A lone tryptophan stands out in this binding site on a DUF3077 domain-containing protein from Pseudomonas, a largely helical surface where glycines and alanines lie among larger side chains. The binding effects described here are computed predictions, as are the structures, and nothing has been measured.

Target: MTTAPCFLDLLIRVDQDFPSEFAPGAHLTDEQTQQLERISNAAAQSVTTLTSGIAAVGEMLAWIGDKEEISGDALVSLGWLLNHLGETTCRLHDEARHAEYKLKTLPRSAPQNTTSPVRGAEVSQ

Starting binder: NKMSSKEQSQELAKPALAFSARFAAEIAERNGDEEKADKYRDILERLENDEIDPLEAARRIREVMRQ

The predicted pose of the binder on its target:
């Protein structure tokens, strides 16, 4: 049950902090909608930056192989950095996708559109 | 028996570039650009099969990013 805390525990969790798209009557307020849009955009921008940065580091590591000037301790540190960046990228990618799915799926008001007024028989559709 | 600094650097470069190609494809797919996503996936496949080396993978990734 208890897991060791880690850096990713500091990040907001879209599936915990916003309504479930499977809960009856769930909807997004305007403020929740704006928050999800900000989360999705920020996470997606971060994923793009991280993806490009990891590629740049990988290219530099490939080039350094011709010179053999980097210390072993530095390579170990770069390995830990790349692992951290990769885990962060994966988590941010998942958060962006979850935020986008909730934005696409949840109504902005409680679902009531299947009840026609009756008078009843209805009018619209 | 230890690997040289050059060999250790190359051993880190390959997974870093493979990771980046994988996520570049995910980004392109999410943006609706399936042609770009397929190009990144081809780079990933060739790198993982050792058909291209990490420097060539990096060059191809940069080329696709400029499209």
């Amino acid at each position: 049950m208890t897991t060791a805390p880690c850096f990713l525990d500091l990040l907001i969790r879209v599936d915990q902090d916003f309504p479930s798209e499977f809960a009856p009557g769930a909807h997004l307020t305007d403020e929740q909608t704006q928050q999800l849009e900000r989360i999705s955009n920020a996470a997606a921008q971060s994923v793009t930056t991280l993806t490009s940065g990891i590629a740049a580091v990988g290219e530099m590591l490939a080039w350094i192989g011709d010179k053999e000037e980097i210390s072993g301790d530095a390579l170990v540190s770069l390995g830990w950095l790349l692992n951290h960046l990769g885990e962060t990228t994966c988590r941010l990618h998942d958060e962006a996708r979850h935020a986008e799915y909730k934005l696409k799926t949840l109504p902005r008001s409680a679902p009531q559109n299947t009840t026609s007024p009756v008078r009843g028989a209805e009018v619209s559709q | 028996n230890k690997m040289s600094s050059k060999e250790q650097s190359q051993e880190l470069a390959k997974p870093a570039l493979a990771f980046s190609a994988r996520f570049a494809a995910e980004i392109a797919e999410r943006n609706g650009d399936e042609e770009k996503a397929d190009k990144y996936r081809d780079i990933l496949e060739r790198l993982e099969n050792d058909e291209i080396d990490p420097l060539e993978a990096a060059r191809r990734i940069r080329e696709v990013m400029r499209q």

This 67-residue minibinder lays its first helix along the site, while its third helix reaches that tryptophan, target W63. Each trial makes one or more substitutions in the best binder so far, called the reference.

## Trial 1: Position 19

Binder F19, in the first helix, rests against target I54, G86, T89 and C90. What does F19->S do?

Prediction: The substitution is predicted to weaken binding and is dropped. Serine makes no lasting contact, and binder F23 loses target H93. A small polar side chain probably leaves the nonpolar surface around target I54 uncovered.

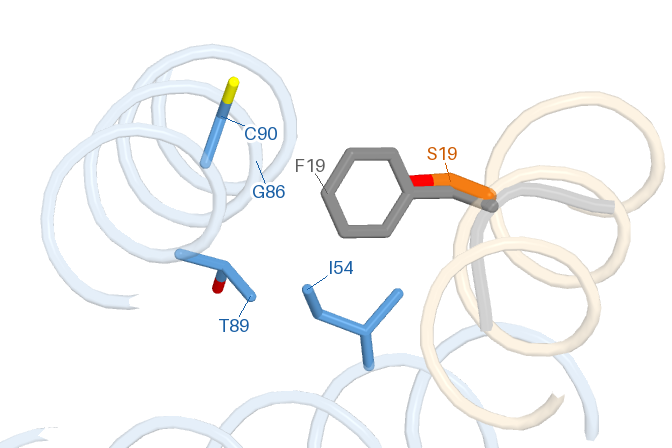
F19->S, with the old side chain in gray, the new in orange, and target I54, G86, T89 and C90 in blue. Each close-up shows one of several predicted models, with close polar atoms joined by dashes; the description keeps to bonds found in a majority of the models.

## Trial 2: Position 16

One turn earlier, binder A16 touches target L82. How does the larger side chain of A16->L fare?

Prediction: The variant is far less likely to bind, by the model, and is set aside. It finds no reliable placement on the target, which suggests that the helices approach too closely here to admit leucine.

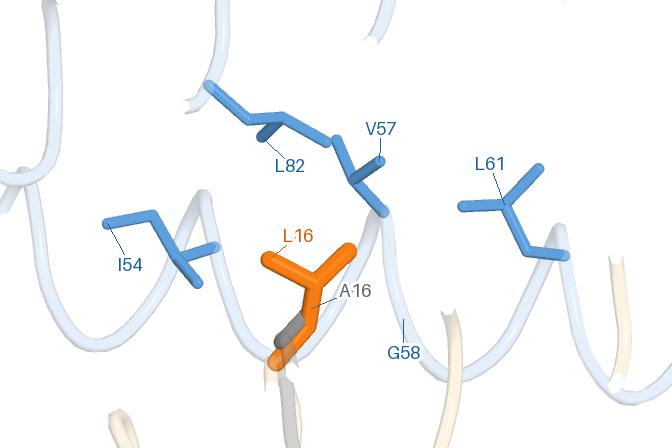
A16->L beside target I54, V57, G58, L61 and L82.

## Trial 3: Position 20

Binder S20 lies against target A55 and hydrogen-bonds to the backbone of T51 and A55. What happens when S20->A removes its hydroxyl?

Prediction: Alanine is predicted to strengthen binding, and this design becomes the reference. Binder A20 nestles against target I54 and A55. Its nonpolar methyl group and preference for helices plausibly outweigh the lost hydrogen bonds.

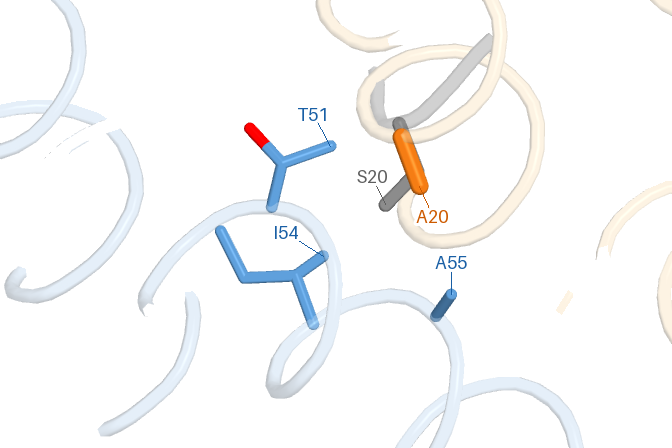
S20->A with target T51, I54 and A55.

## Trial 4: Position 17

On the same helical face, binder L17 covers target A55 and G58. What follows from L17->F?

Prediction: Phenylalanine is predicted to impair binding severely, so leucine stays. No dependable bound arrangement emerges. These small target residues may form a shallow seat that accepts leucine but cannot accommodate a rigid ring.

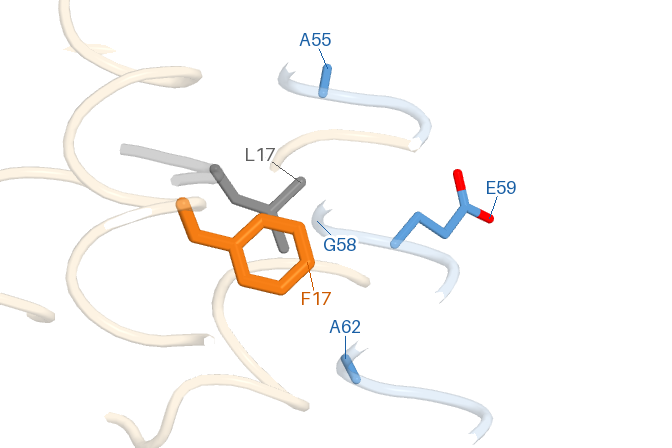
L17->F near target A55, G58, E59 and A62.

## Trial 5: A charge at position 23

Farther along the first helix, binder F23 spans target T51, T89, C90 and H93. What does F23->D change?

Prediction: Predicted binding is about the same, and the reference keeps F23. Aspartate hydrogen-bonds to target T51 and H93, while binder E26 gains a salt bridge to target R97. These polar interactions may offset the lost packing.

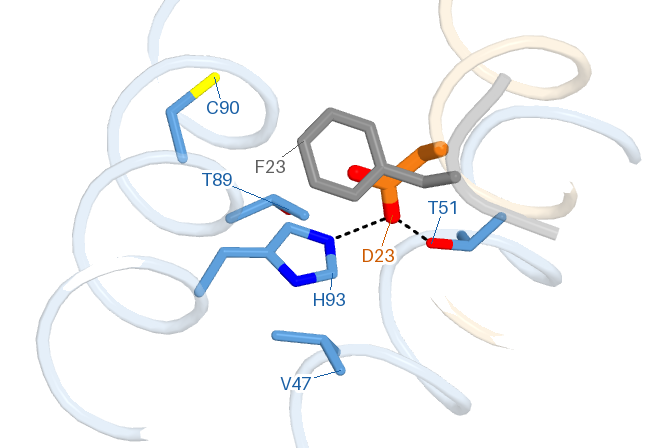
F23->D among target V47, T51, T89, C90 and H93.

## Trial 6: A hydroxyl at position 23

And if F23->Y instead adds a hydroxyl to the ring that meets target T51, T89, C90 and H93?

Prediction: The two designs perform alike in silico, and phenylalanine stays. Tyrosine touches the same target residues, so its hydroxyl seems to add little.

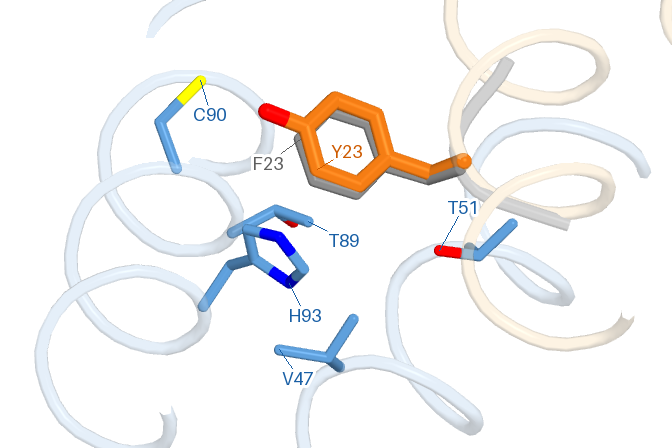
F23->Y among target V47, T51, T89, C90 and H93.

## Trial 7: Position 26

Late in the first helix, binder E26 leans on target H93. Does removing its charge with E26->L matter?

Prediction: By the model, binding is about as likely as before, and E26 remains. Leucine also leans on target H93, suggesting that this contact needs no charge.

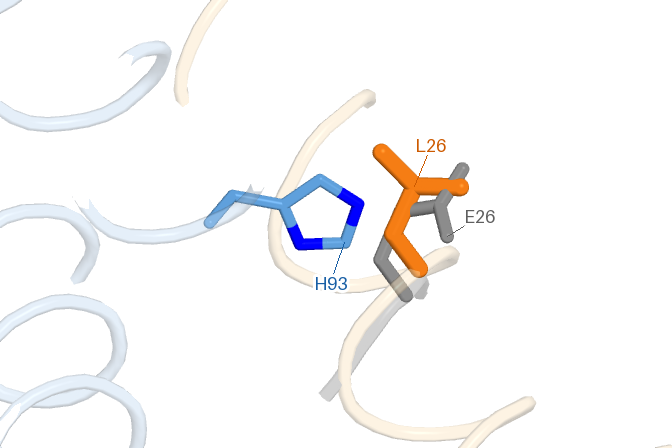
E26->L next to target H93.

## Trial 8: Position 15

Binder P15 sits within the first helix and has no consistent contact with the target. What comes of P15->M?

Prediction: The variant outperforms the reference in silico and replaces it. Methionine has no consistent contact here either, and some contacts elsewhere lapse, so the interface does not explain the gain. Proline lacks the backbone amide hydrogen that helices use for bonding, and replacing it may steady the helix.

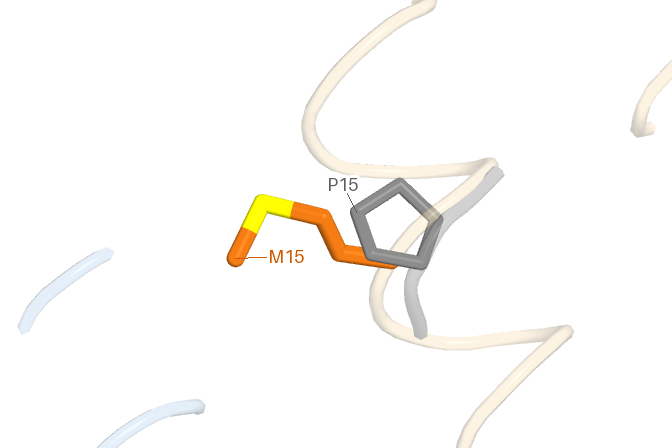
P15->M, with no target residue near enough to draw.

## Trial 9: Positions 12, 17 and 20

Binder L12 contacts target L61, L78, G79 and L82; binder L17 covers target A55 and G58; and binder A20 meets target A55. How do L12->F, L17->F and A20->L fare together?

Prediction: The combination is predicted to weaken binding greatly and is discarded. The binder shifts, placing F12 on target L75 and G79, F17 on target A55, G58 and E59, and L20 on target T51, I54 and A55. Binder A16 loses target L82. Added bulk probably unseats the helix, although only L17->F has been tested alone.

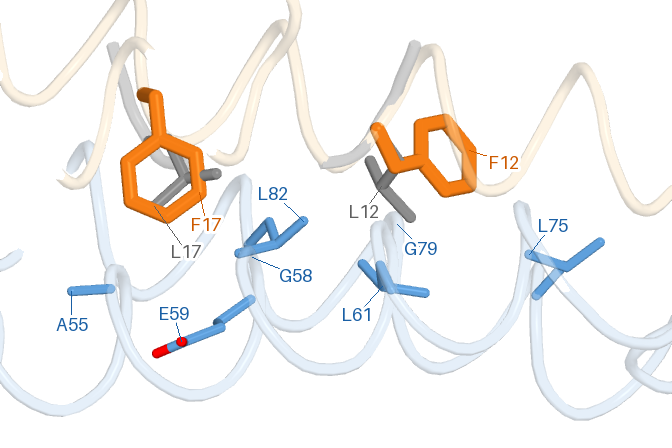
L12->F and L17->F with target A55, G58, E59, L61, L75, G79 and L82.

## Trial 10: Position 6

Near the start of the first helix, binder K6 only grazes target G65 and D66. What is the effect of K6->Y?

Prediction: By the model, this design is much less likely to bind, and K6 is retained. The variant has no convincing bound position. The faint original contacts do not explain so large an effect, though lysine's charge may suit the acidic neighborhood of target D66 and E68.

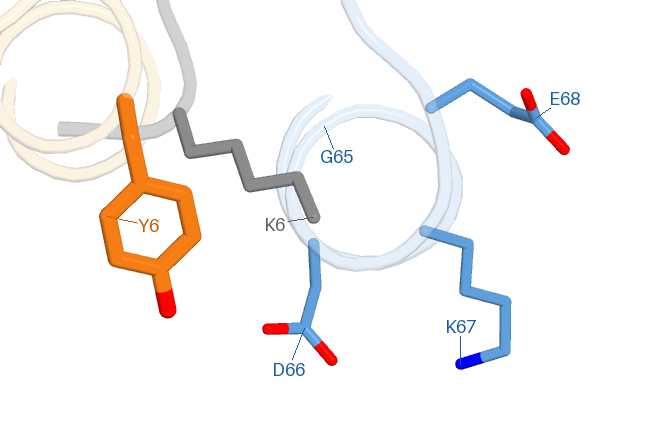
K6->Y, laid onto the earlier design's pose, near target G65, D66, K67 and E68.

## Trial 11: Positions 6, 17 and 23

Binder K6 skims target G65 and D66, binder L17 covers target A55 and G58, and binder F23 spans target T51, T89, C90 and H93. What results from K6->A, L17->W and F23->S?

Prediction: This set underperforms badly in silico and is dropped. No trustworthy complex forms. Crowding by tryptophan would agree with the L17->F result, but the other substitutions may contribute.

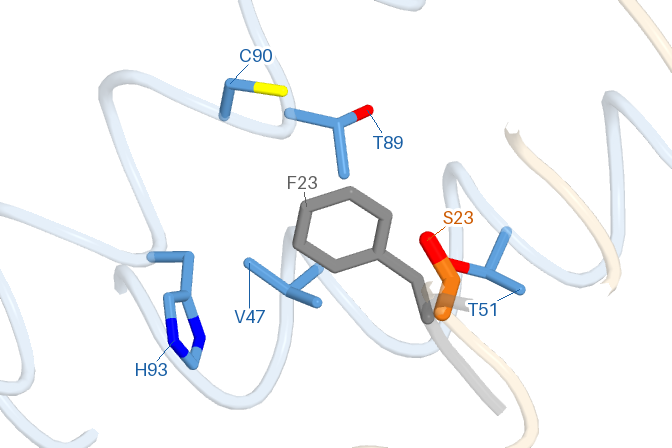
F23->S with target V47, T51, T89, C90 and H93.

## Trial 12: Position 5

Binder S5 meets a target loop, touching E69 and hydrogen-bonding to the backbone of I70. How does S5->A compare?

Prediction: Modelled binding is essentially unchanged, so serine stays. Alanine just brushes target I70 and L75, while binder S9 regains a hydrogen bond to the backbone of target L61, perhaps in compensation.

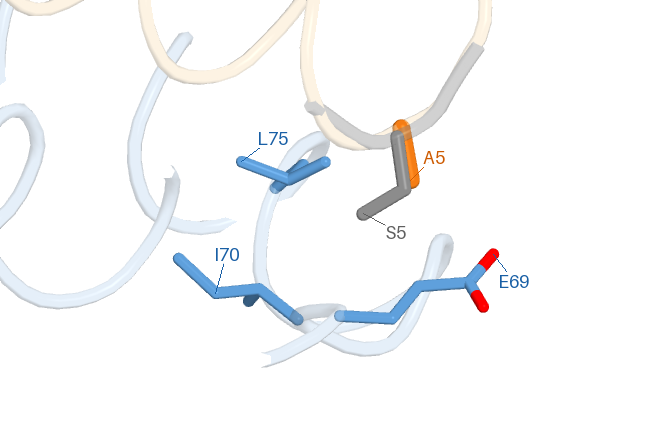
S5->A beside target E69, I70 and L75.

## Trial 13: Positions 5, 19 and 23

Binder S5 holds target E69 and I70. Binder F19 covers target I54 and G86, binder F23 covers target T51 and H93, and both rings reach target T89 and C90. What about S5->G, F19->I and F23->A?

Prediction: Together they are predicted to impair binding, and the reference stands. Glycine scarcely reaches target E69 and L75, isoleucine keeps only I54, and alanine only T51. Removing both rings may expose too much of the target, and glycine may loosen the helix, but neither effect is isolated.

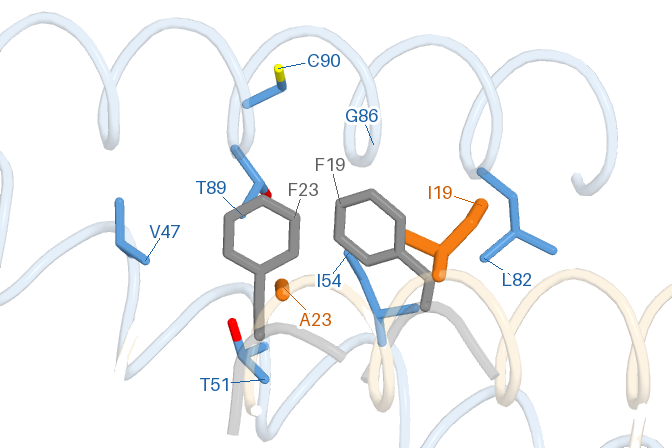
F23->A and F19->I with target V47, T51, I54, L82, G86, T89 and C90.

## Trial 14: Positions 11, 19 and 30

Along the first helix, binder E11 has no regular target partner, F19 covers target I54, G86, T89 and C90, and binder R30 forms a salt bridge with target E100. Where do E11->Q, F19->I and R30->Q lead?

Prediction: The combination is predicted to improve binding, and all three enter the reference. Binder Q11 still has no partner, I19 touches target I54, and binder Q30 grazes target H93, R97 and E100. Binder A20 also regains target I54. Snugger packing there is possible, but the contacts do not clearly explain the gain, and no single substitution can claim it.

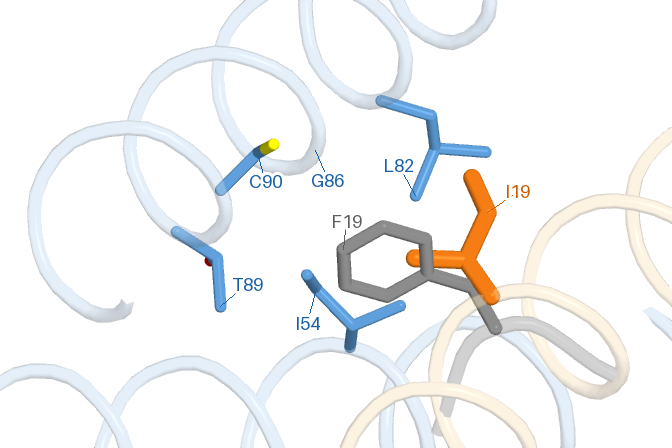
F19->I with target I54, L82, G86, T89 and C90.

## Trial 15: A ring at position 20

Binder A20 now sits against target I54 and A55. What does A20->F bring?

Prediction: The ring is predicted to weaken binding sharply, and alanine is kept. Phenylalanine contacts target T51 and A55, while binder I27 loses target V47 and T51. The ring probably props the far end of the helix away from the target.

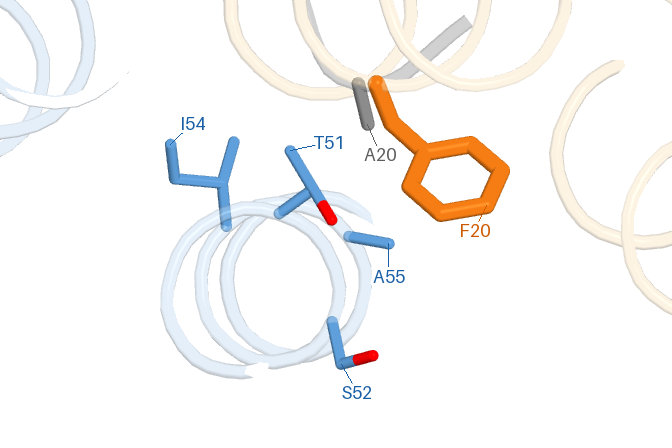
A20->F against target T51, S52, I54 and A55.

## Trial 16: Position 46

Binder R46, in the second helix, makes no sustained target contact. Does R46->K make a difference?

Prediction: The variant matches the reference in silico and is not adopted. Lysine preserves the charge and likewise stays off the target, which probably accounts for the similarity.

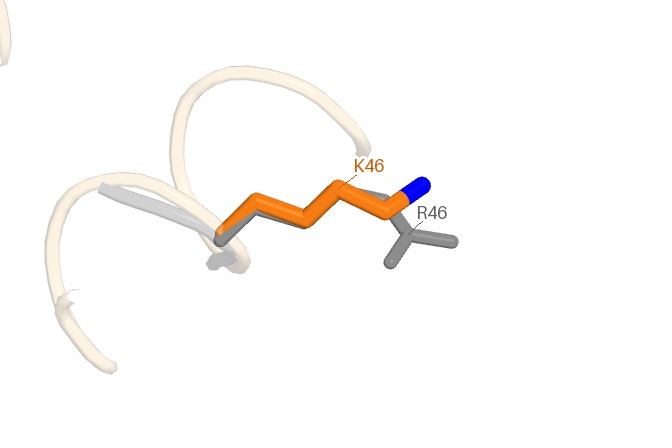
R46->K, with no target residue close enough to show.

## Trial 17: Positions 46, 59 and 66

Like binder R46, the third helix's R59 and R66 have no persistent target partners. What happens with R46->K, R59->L and R66->K?

Prediction: Computed binding holds about level, and the reference is unchanged. Binder L59 brushes target E59, binder K6 forms a salt bridge with target D66, and binder M15 reaches target N83. These additions appear to bring little net benefit.

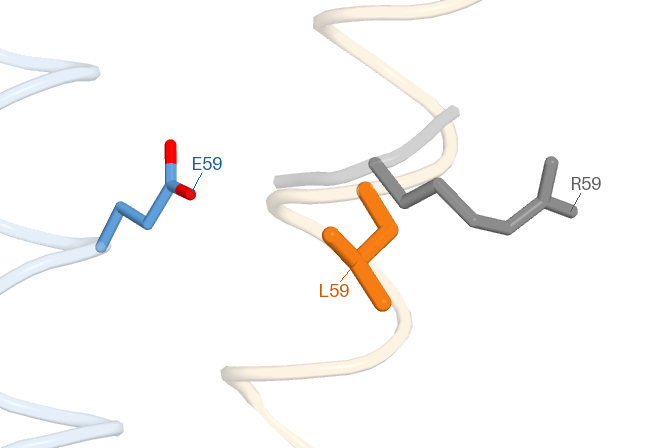
R59->L beside target E59.

## What the target wants

The best design comes from trial 14 and carries E11->Q, P15->M, F19->I, S20->A and R30->Q. It far outperforms the starting binder in silico, with a confidently predicted interface.

Final binder: NKMSSKEQSQQLAKMALAIAARFAAEIAEQNGDEEKADKYRDILERLENDEIDPLEAARRIREVMRQ

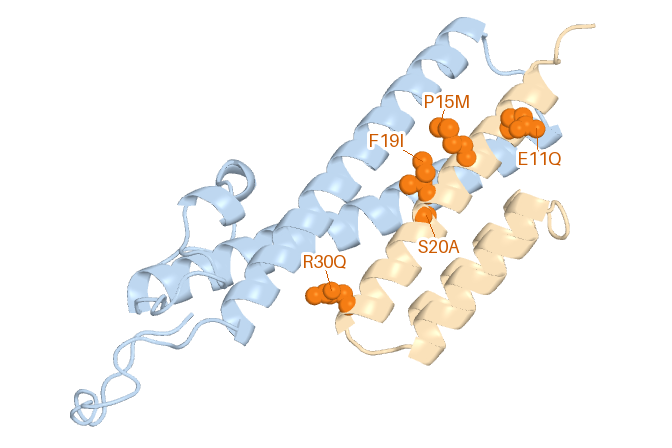
The final complex, with the target in pale blue, the binder in pale orange, and side chains that differ from the start as orange spheres.

The predictions favor a closely seated first helix, with methionine preferred to proline at position 15. At its center, they favor alanine at 16 against target L82, leucine at 17 over target A55 and G58, and alanine at 20 against target I54 and A55. Position 19 appears to need a hydrophobic side chain that reaches target I54.

Binder position 23 accepts phenylalanine, tyrosine or a hydrogen-bonding aspartate, and positions 5 and 26 also show some latitude. Binder L12, A13 and I27 extend the nonpolar face, while the third helix sets L55 on target W63 and pairs binder R62 with target E59, though none of these is tested alone.

The predictions argue against serine at binder position 19, tyrosine in place of lysine at 6, and, most consistently, extra bulk at 16, 17 or 20.